Nanobody substitutions against a Sphingobacteriaceae aldo/keto reductase

The nanobody covers a patch of helices and loops on an aldo/keto reductase from Sphingobacteriaceae, a surface where charged and polar side chains mix with hydrophobic ones. All structures and binding effects described here are predicted by computation, and none is measured.

Target sequence: MLVGKAIKGRRDDAFISVKFGAIFHNGQWLGLDLRPIAIKNFINYSLTRLGIETIDLYQPCRMDGSVPVEDIVGTVADLVKEGKVRYLGVSEITAEQLRQANNTYPVSALEIGYSLADRQIETDLLPTAKELGISVVAFANTAEGLLTGDLKAPLPADGHLLHFSRFQGDNLVKNLEKVEILKQLATDKDATPTQLAIAWVNAQGDHIIAISEHEPPQTPARKHGRYEYPIFCR

Starting nanobody: QVQLVESGGGLVQPGRSLRLSCAASGYTIANYEMAWYRQAPGKQRELVASIDPQGYTQYADSVKGRFTISRDNGKNTVYLQMNSLKPEDTAVYYCNVMMEDYWGQGTQVTVSS

This is the structural model for those sequences.
Amino acid sequence: MLVGKAIKGRRDDAFISVKFGAIFHNGQWLGLDLRPIAIKNFINYSLTRLGIETIDLYQPCRMDGSVPVEDIVGTVADLVKEGKVRYLGVSEITAEQLRQANNTYPVSALEIGYSLADRQIETDLLPTAKELGISVVAFANTAEGLLTGDLKAPLPADGHLLHFSRFQGDNLVKNLEKVEILKQLATDKDATPTQLAIAWVNAQGDHIIAISEHEPPQTPARKHGRYEYPIFCR
Amino acid sequence: QVQLVESGGGLVQPGRSLRLSCAASGYTIANYEMAWYRQAPGKQRELVASIDPQGYTQYADSVKGRFTISRDNGKNTVYLQMNSLKPEDTAVYYCNVMMEDYWGQGTQVTVSS
Repeated sequence: MLVGKAIKGRRDDAFISVKFGAIFHNGQWLGLDLRPIAIKNFINYSLTRLGIETIDLYQPCRMDGSVPVEDIVGTVADLVKEGKVRYLGVSEITAEQLRQANNTYPVSALEIGYSLADRQIETDLLPTAKELGISVVAFANTAEGLLTGDLKAPLPADGHLLHFSRFQGDNLVKNLEKVEILKQLATDKDATPTQLAIAWVNAQGDHIIAISEHEPPQTPARKHGRYEYPIFCR
Repeated sequence: QVQLVESGGGLVQPGRSLRLSCAASGYTIANYEMAWYRQAPGKQRELVASIDPQGYTQYADSVKGRFTISRDNGKNTVYLQMNSLKPEDTAVYYCNVMMEDYWGQGTQVTVSS
């Protein structure tokens, strides 16, 4: 997702992060374009639209294999040399892709989903980021609301959550039972389940920073599921 | 380019088994819920099974207990083990990345005497 905020008066007081590569037409997602020539076009559009000369963190929305990692990263590195970008970020990639990217140009931030309910990155990606000295910006800290303690079975029939396995039938029942443990721990600590879930993520390492999911869903194309796609491209 | 390549389909007798594979390239499946859909002639494409990054699964009622979805993130591959096949399972089976418009070409499964 490309998200920009207008800066009035003080550019130096803001840290501007932009994700690139997403192609939209009339609000409909059409795919990714990560070719070097497209990246050079995206950066100028973003700088003009934001009214700034430099983006602080610039990262491909995804890496879908259509363009070699080295070419994507190398293009961003060229933009850094031109003074248009300060730092390279990456989002939702494998440990191998992270190594490839970092070997090409130093990666400053890795944006990835992480929570008490989504711990798959602990096996390889998190240790790799730590080894390489790369900061992890963790989103989805409440696992689509599961860890808030506010969900109850049955979920609304028209809700997007019902498309995903963790929210189906017996899976939801089992997950809500686990959340009851989290709710008790939160009560014991005079906190909300959400506060505890976020604190847990922040506690997993000095290089890990939980981010709030305060941003409303962007206006992306919804595809065959009801999942809000732009969350992963922001 | 993202490619999802299904394999393992074929013609089998009722009661037999098949194992479908979906090899992904240009895309890492580790962070996404992966799904198998099927489409019989003249019918709408329907969800058969899906598996999320944590290993939670769901199944269509018509296949529950007979089919098992699994994933091997190291091989970037999703599997569908189909046991006790019935003629009603005859369809083209498609691999899909949930919430994405990425589909494979499909593999034909035909269950018939």

At the start, the binder's E33 and much of its CDR2 loop gather around target H163 to N175. Its N-terminus lies against target D64 and G65, while CDR3 reaches target R62 and F164. Target residues are always labelled as such, and all others are the binder's. Each design is compared with the reference, the best design up to that point, which is initially the starting nanobody.

1. S50R replaces a CDR2 serine that hydrogen bonds to target S165. The predicted binding of this variant is far weaker than that of the reference. The nanobody cannot be placed reliably on the target, so there are no new contacts to read. Arginine may be too large for a spot where serine makes a short polar contact. S50 stays.

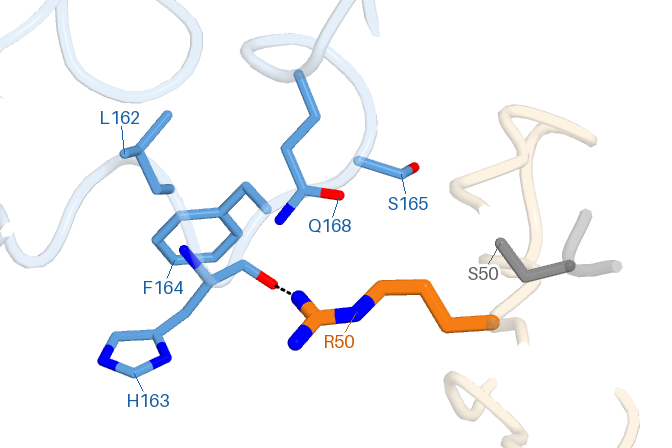
S50R beside target H163, F164 and S165, with the old side chain in gray, the new one in orange and target residues in blue. The close-ups each come from a single predicted structure, whose polar contacts are dashed; only those that persist from model to model count as bonds in the text.

2. E100D shortens the CDR3 acid that forms a salt bridge with target R62. Predicted affinity is about the same. D100 keeps the bridge and also rests against that arginine, which suggests that either length can deliver the charge. The reference keeps E100.

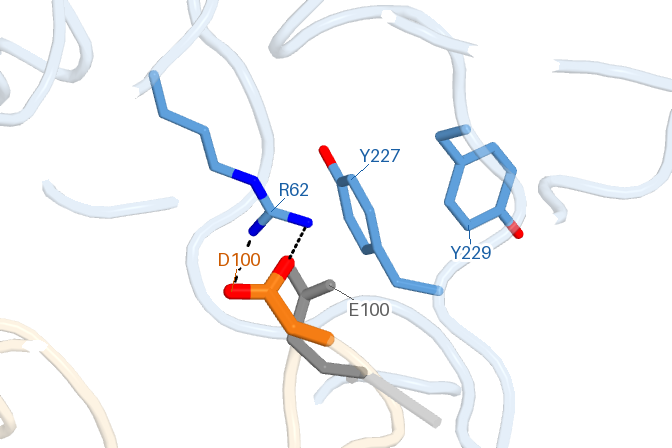
E100D with target R62, Y227 and Y229.

3. N31R changes a CDR1 asparagine that only grazes target I93, I112, Q120 and I121. The computed effect on binding is an improvement. R31 forms a salt bridge with target E92 and lies against target I112 and I121, so its greater reach probably fills space that asparagine leaves unused. Elsewhere, V2 gains a backbone hydrogen bond with target D64, and Q54 loses its bond to target Q120. This design becomes the reference.

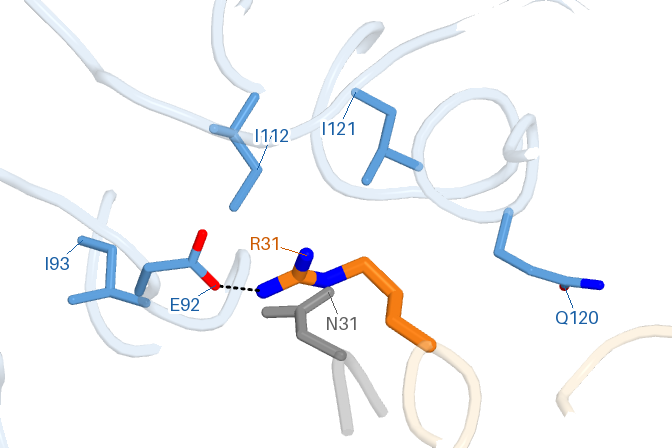
N31R among target E92, I112 and I121.

4. I51F and Y56S both alter CDR2. I51 has only marginal contact with target S165, whereas Y56 lies across target S165, R166, N171 and N175 and hydrogen bonds to target N175 and K178. Binding is modelled as far weaker than for the reference, and no dependable bound structure emerges. Losing the tyrosine's broad contact is a plausible cause, but the added bulk at 51 could also matter. Neither substitution is kept.

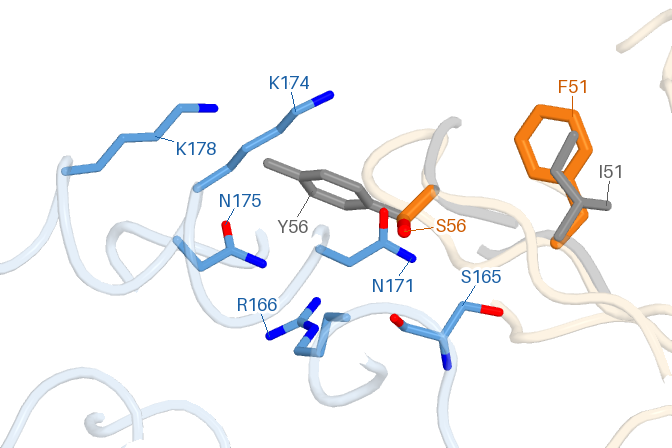
I51F and Y56S overlaid on the reference pose, near target S165, R166, N171 and N175.

5. S50V and Y56R replace the hydroxyl that bonds to target S165 and the ring that spans target S165, R166, N171 and N175. Expected affinity falls sharply. The binding geometry is uncertain, but valine cannot make serine's side-chain hydrogen bond, and arginine would bring positive charge near target R166 and K178. Either could be responsible, and both are dropped.

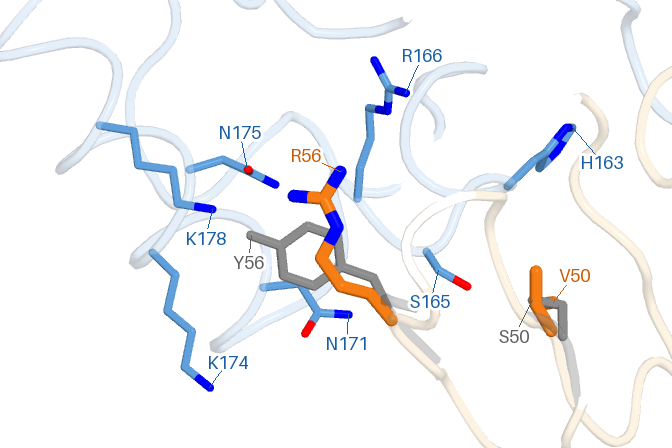
S50V and Y56R overlaid on the reference pose, near target S165, R166, N175 and K178.

6. R31Y and D101I exchange charged residues for more hydrophobic ones. R31 pairs with target E92 and touches target I112 and I121, while D101 in CDR3 hardly reaches target R226 and Y229. The prediction is a gain in binding. Y31 settles against target I121 and L125, I101 meets the strand at target W29, L30 and G31, and Q54 regains its bond to target Q120. Covering nonpolar surface seems to outweigh the lost salt bridge, though each substitution's share is unknown. Both enter the reference.

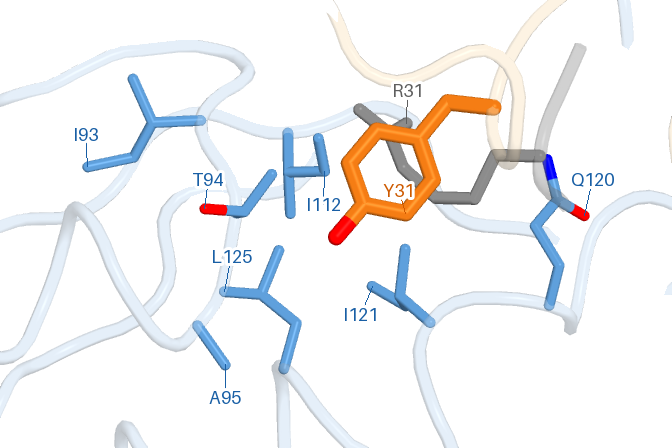
R31Y with target I112, Q120, I121 and L125.

7. G26Y and T57Y place tyrosines in CDR1 and CDR2. G26 just brushes target D64, and T57 bonds through its backbone to target N171. This variant's computed binding is stronger than the reference's. Y26 lies against target D64 and G65, while Y57 keeps the same backbone bond. The added packing at 26 is a possible explanation, but neither change is tested alone. Both are carried forward.

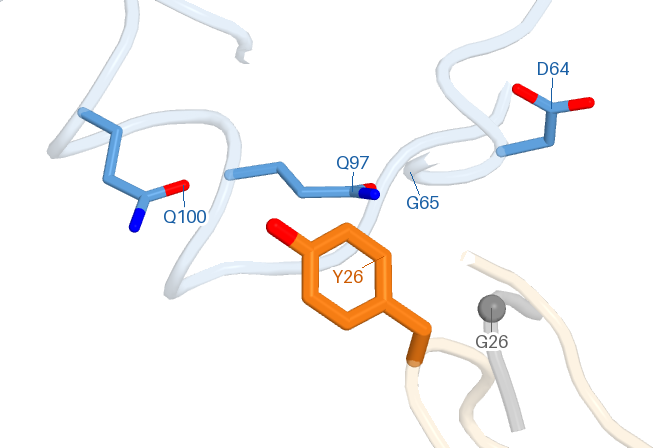
G26Y beside target D64, G65 and Q97.

8. E33F and Y102L change CDR1 and CDR3. E33 contacts target F164 and hydrogen bonds to the backbone and side chain of target S165, and Y102 rests on target D64. Predicted affinity is much reduced, with no trustworthy placement of the binder. Phenylalanine cannot supply the glutamate's hydrogen bonds, which may explain the loss, although removing the ring at 102 could contribute. The reference stands.

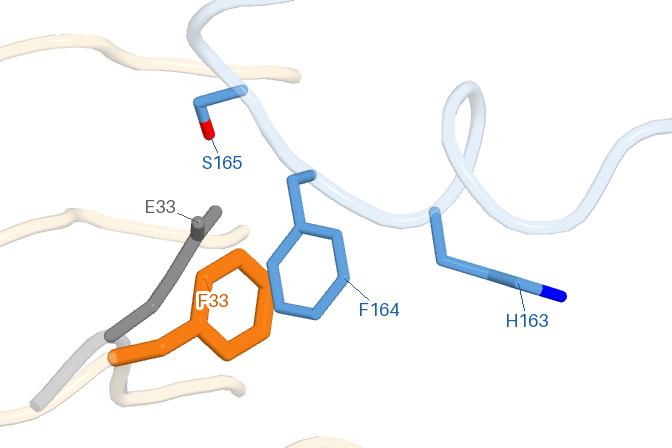
E33F overlaid on the reference pose, beside target H163, F164 and S165.

9. S50H and M99F put rings in place of the serine bonded to target S165 and the methionine lying on target H163 and F164. The modelled effect is impaired binding. H50 still bonds to target S165, and F99 keeps the methionine's partners while adding target Y229. However, Q58 loses its bond to the target H163 backbone and its contact with target S165, and M98 leaves target F164. The larger side chains may be displacing their neighbours. Neither is retained.

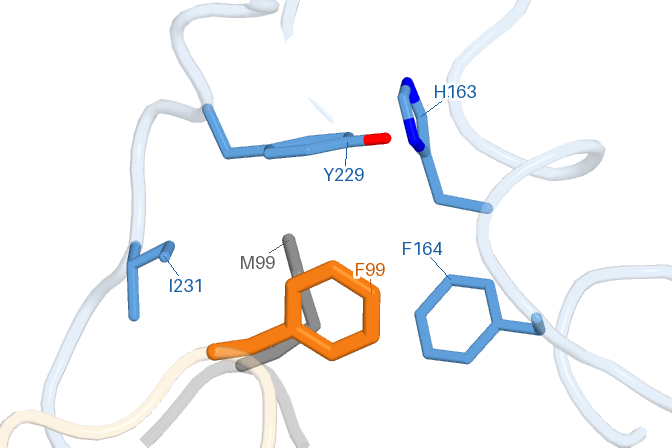
M99F with target H163, F164 and Y229.

10. E33K and Y57R add positive charge where E33 engages target F164 and S165 and the Y57 backbone bonds to target N171. The variant is predicted to bind far more weakly than the reference, and its position on the target is unresolved. Lysine cannot accept hydrogen bonds as glutamate does, a reading consistent with design 8, though neither design isolates position 33. Both substitutions are set aside.

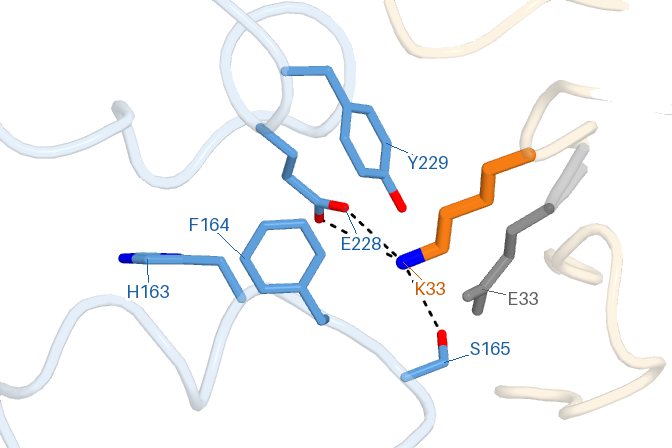
E33K near target F164, S165 and E228.

11. Q58T and M99V introduce shorter, branched side chains. Q58 hydrogen bonds to target Q168 and the target H163 backbone and touches target S165, while M99 covers target H163 and F164. Computed affinity drops steeply. T58 bonds to target S165 and touches target Q168 but lacks the glutamine's bonds, and V99 merely skims target I231. M98 also loses target F164, while Y31 gains a bond to target D124. Lost reach toward target H163 and F164 is the likely cost, and the reference is unchanged.

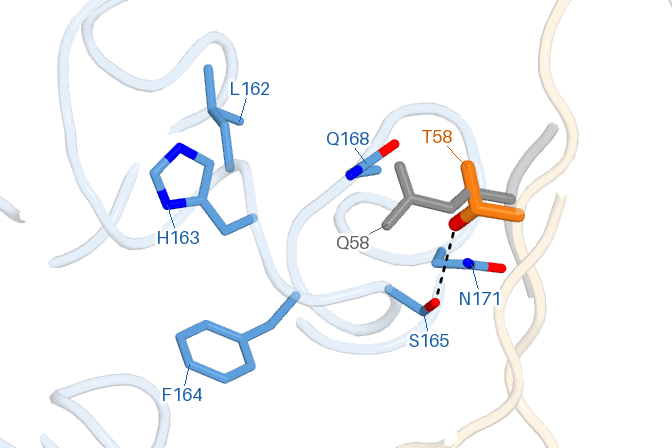
Q58T with target H163, S165 and Q168.

12. T28K and E100D alter a CDR1 threonine that scarcely meets target T94 and the glutamate that touches target W29 and pairs with target R62. The expected result is better binding. K28 forms a salt bridge with target D124, and D100 keeps its bridge but leaves target W29. Y26 adds contact with target M63 and hydrogen bonds with target G65 and Q97. Since E100D alone makes little difference in design 2, the lysine is the likelier source, although that comparison uses an earlier background. Both join the reference.

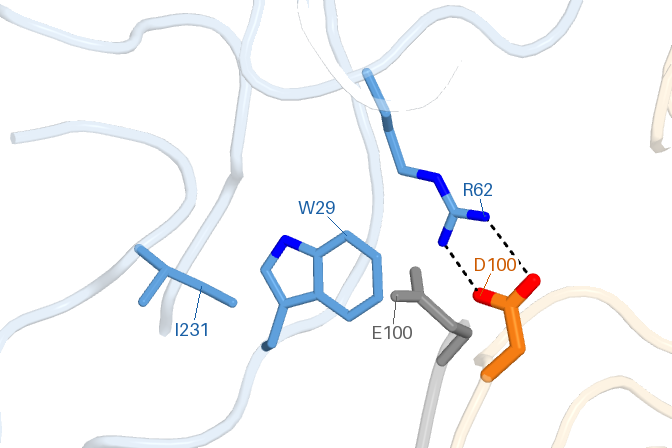
E100D with target W29, R62 and I231.

13. D52W and Y57D act on CDR2, where D52 has slight contact with target R166 and Y57 bonds through its backbone to target N171. Modelled binding is far weaker than that of the reference, and no reliable complex is available to explain why. Tryptophan may crowd the target loop, or moving the negative charge may be unfavorable. Neither change is kept.

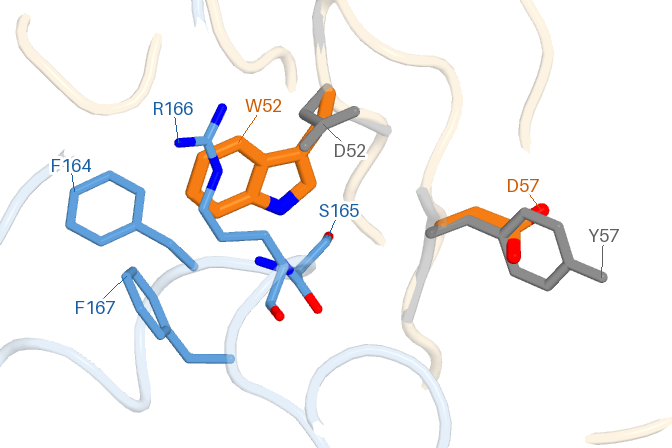
D52W and Y57D overlaid on the reference pose, near target F164, S165, R166 and F167.

14. Y56E and D100Y replace the tyrosine stretching from target S165 to K178 and the aspartate paired with target R62. Predicted affinity declines. E56 still touches target R166 and N171 and bonds to target N175, but loses target S165 and K178. Y100 leans on target R62 and bonds to target E92, giving up the salt bridge. M99 also leaves target H163 and F164, and Y102 loses its bond to target D64. New contacts from Q1 to target G65 and from M98 to target H163 apparently do not compensate. The reference stays.

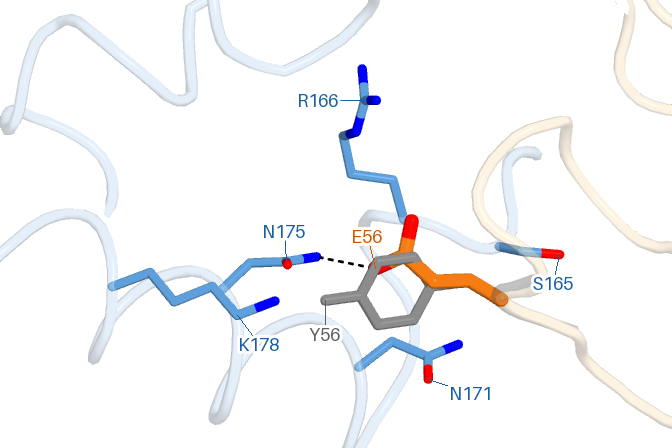
Y56E with target R166, N171, N175 and K178.

The best overall is design 12, which differs from the start by G26Y, T28K, N31Y, T57Y, E100D and D101I. It is predicted to bind far better than the starting nanobody, and its interface is modelled with confidence.

Final nanobody: QVQLVESGGGLVQPGRSLRLSCAASYYKIAYYEMAWYRQAPGKQRELVASIDPQGYYQYADSVKGRFTISRDNGKNTVYLQMNSLKPEDTAVYYCNVMMDIYWGQGTQVTVSS

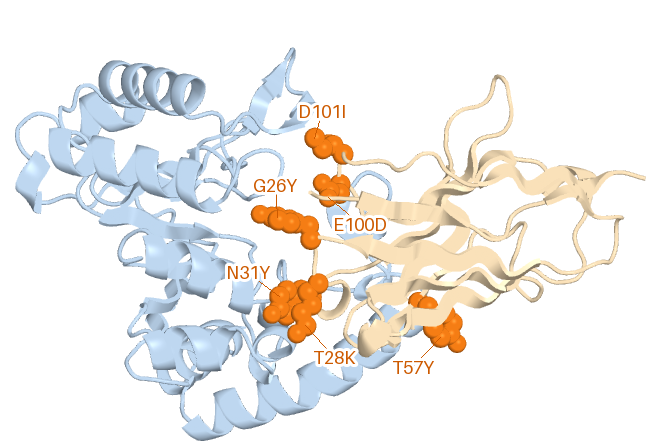
The whole final complex, with the target in pale blue, the binder in pale orange and side chains that differ from the start as orange spheres.

The predictions favor preserving the residues around target H163 to K178: glutamate at 33 and a small serine at 50 to bond to target S165, a broad tyrosine ring at 56, glutamine at 58 to reach the target H163 backbone, and flexible methionines at 98 and 99 against target F164. An acid of either length suits position 100, opposite target R62.

Around that core, they favor side chains that reach otherwise lightly touched surface: tyrosine at 26 on target D64 and G65, lysine at 28 facing target D124, a large residue at 31 against target I121, and a hydrophobic one at 101 on target W29 and L30. They disfavor designs that add bulk at 50 to 52, replace E33 or Y56, or shorten 58 and 99. Most of these preferences come from paired substitutions, so they are firmer for the combinations than for any single residue.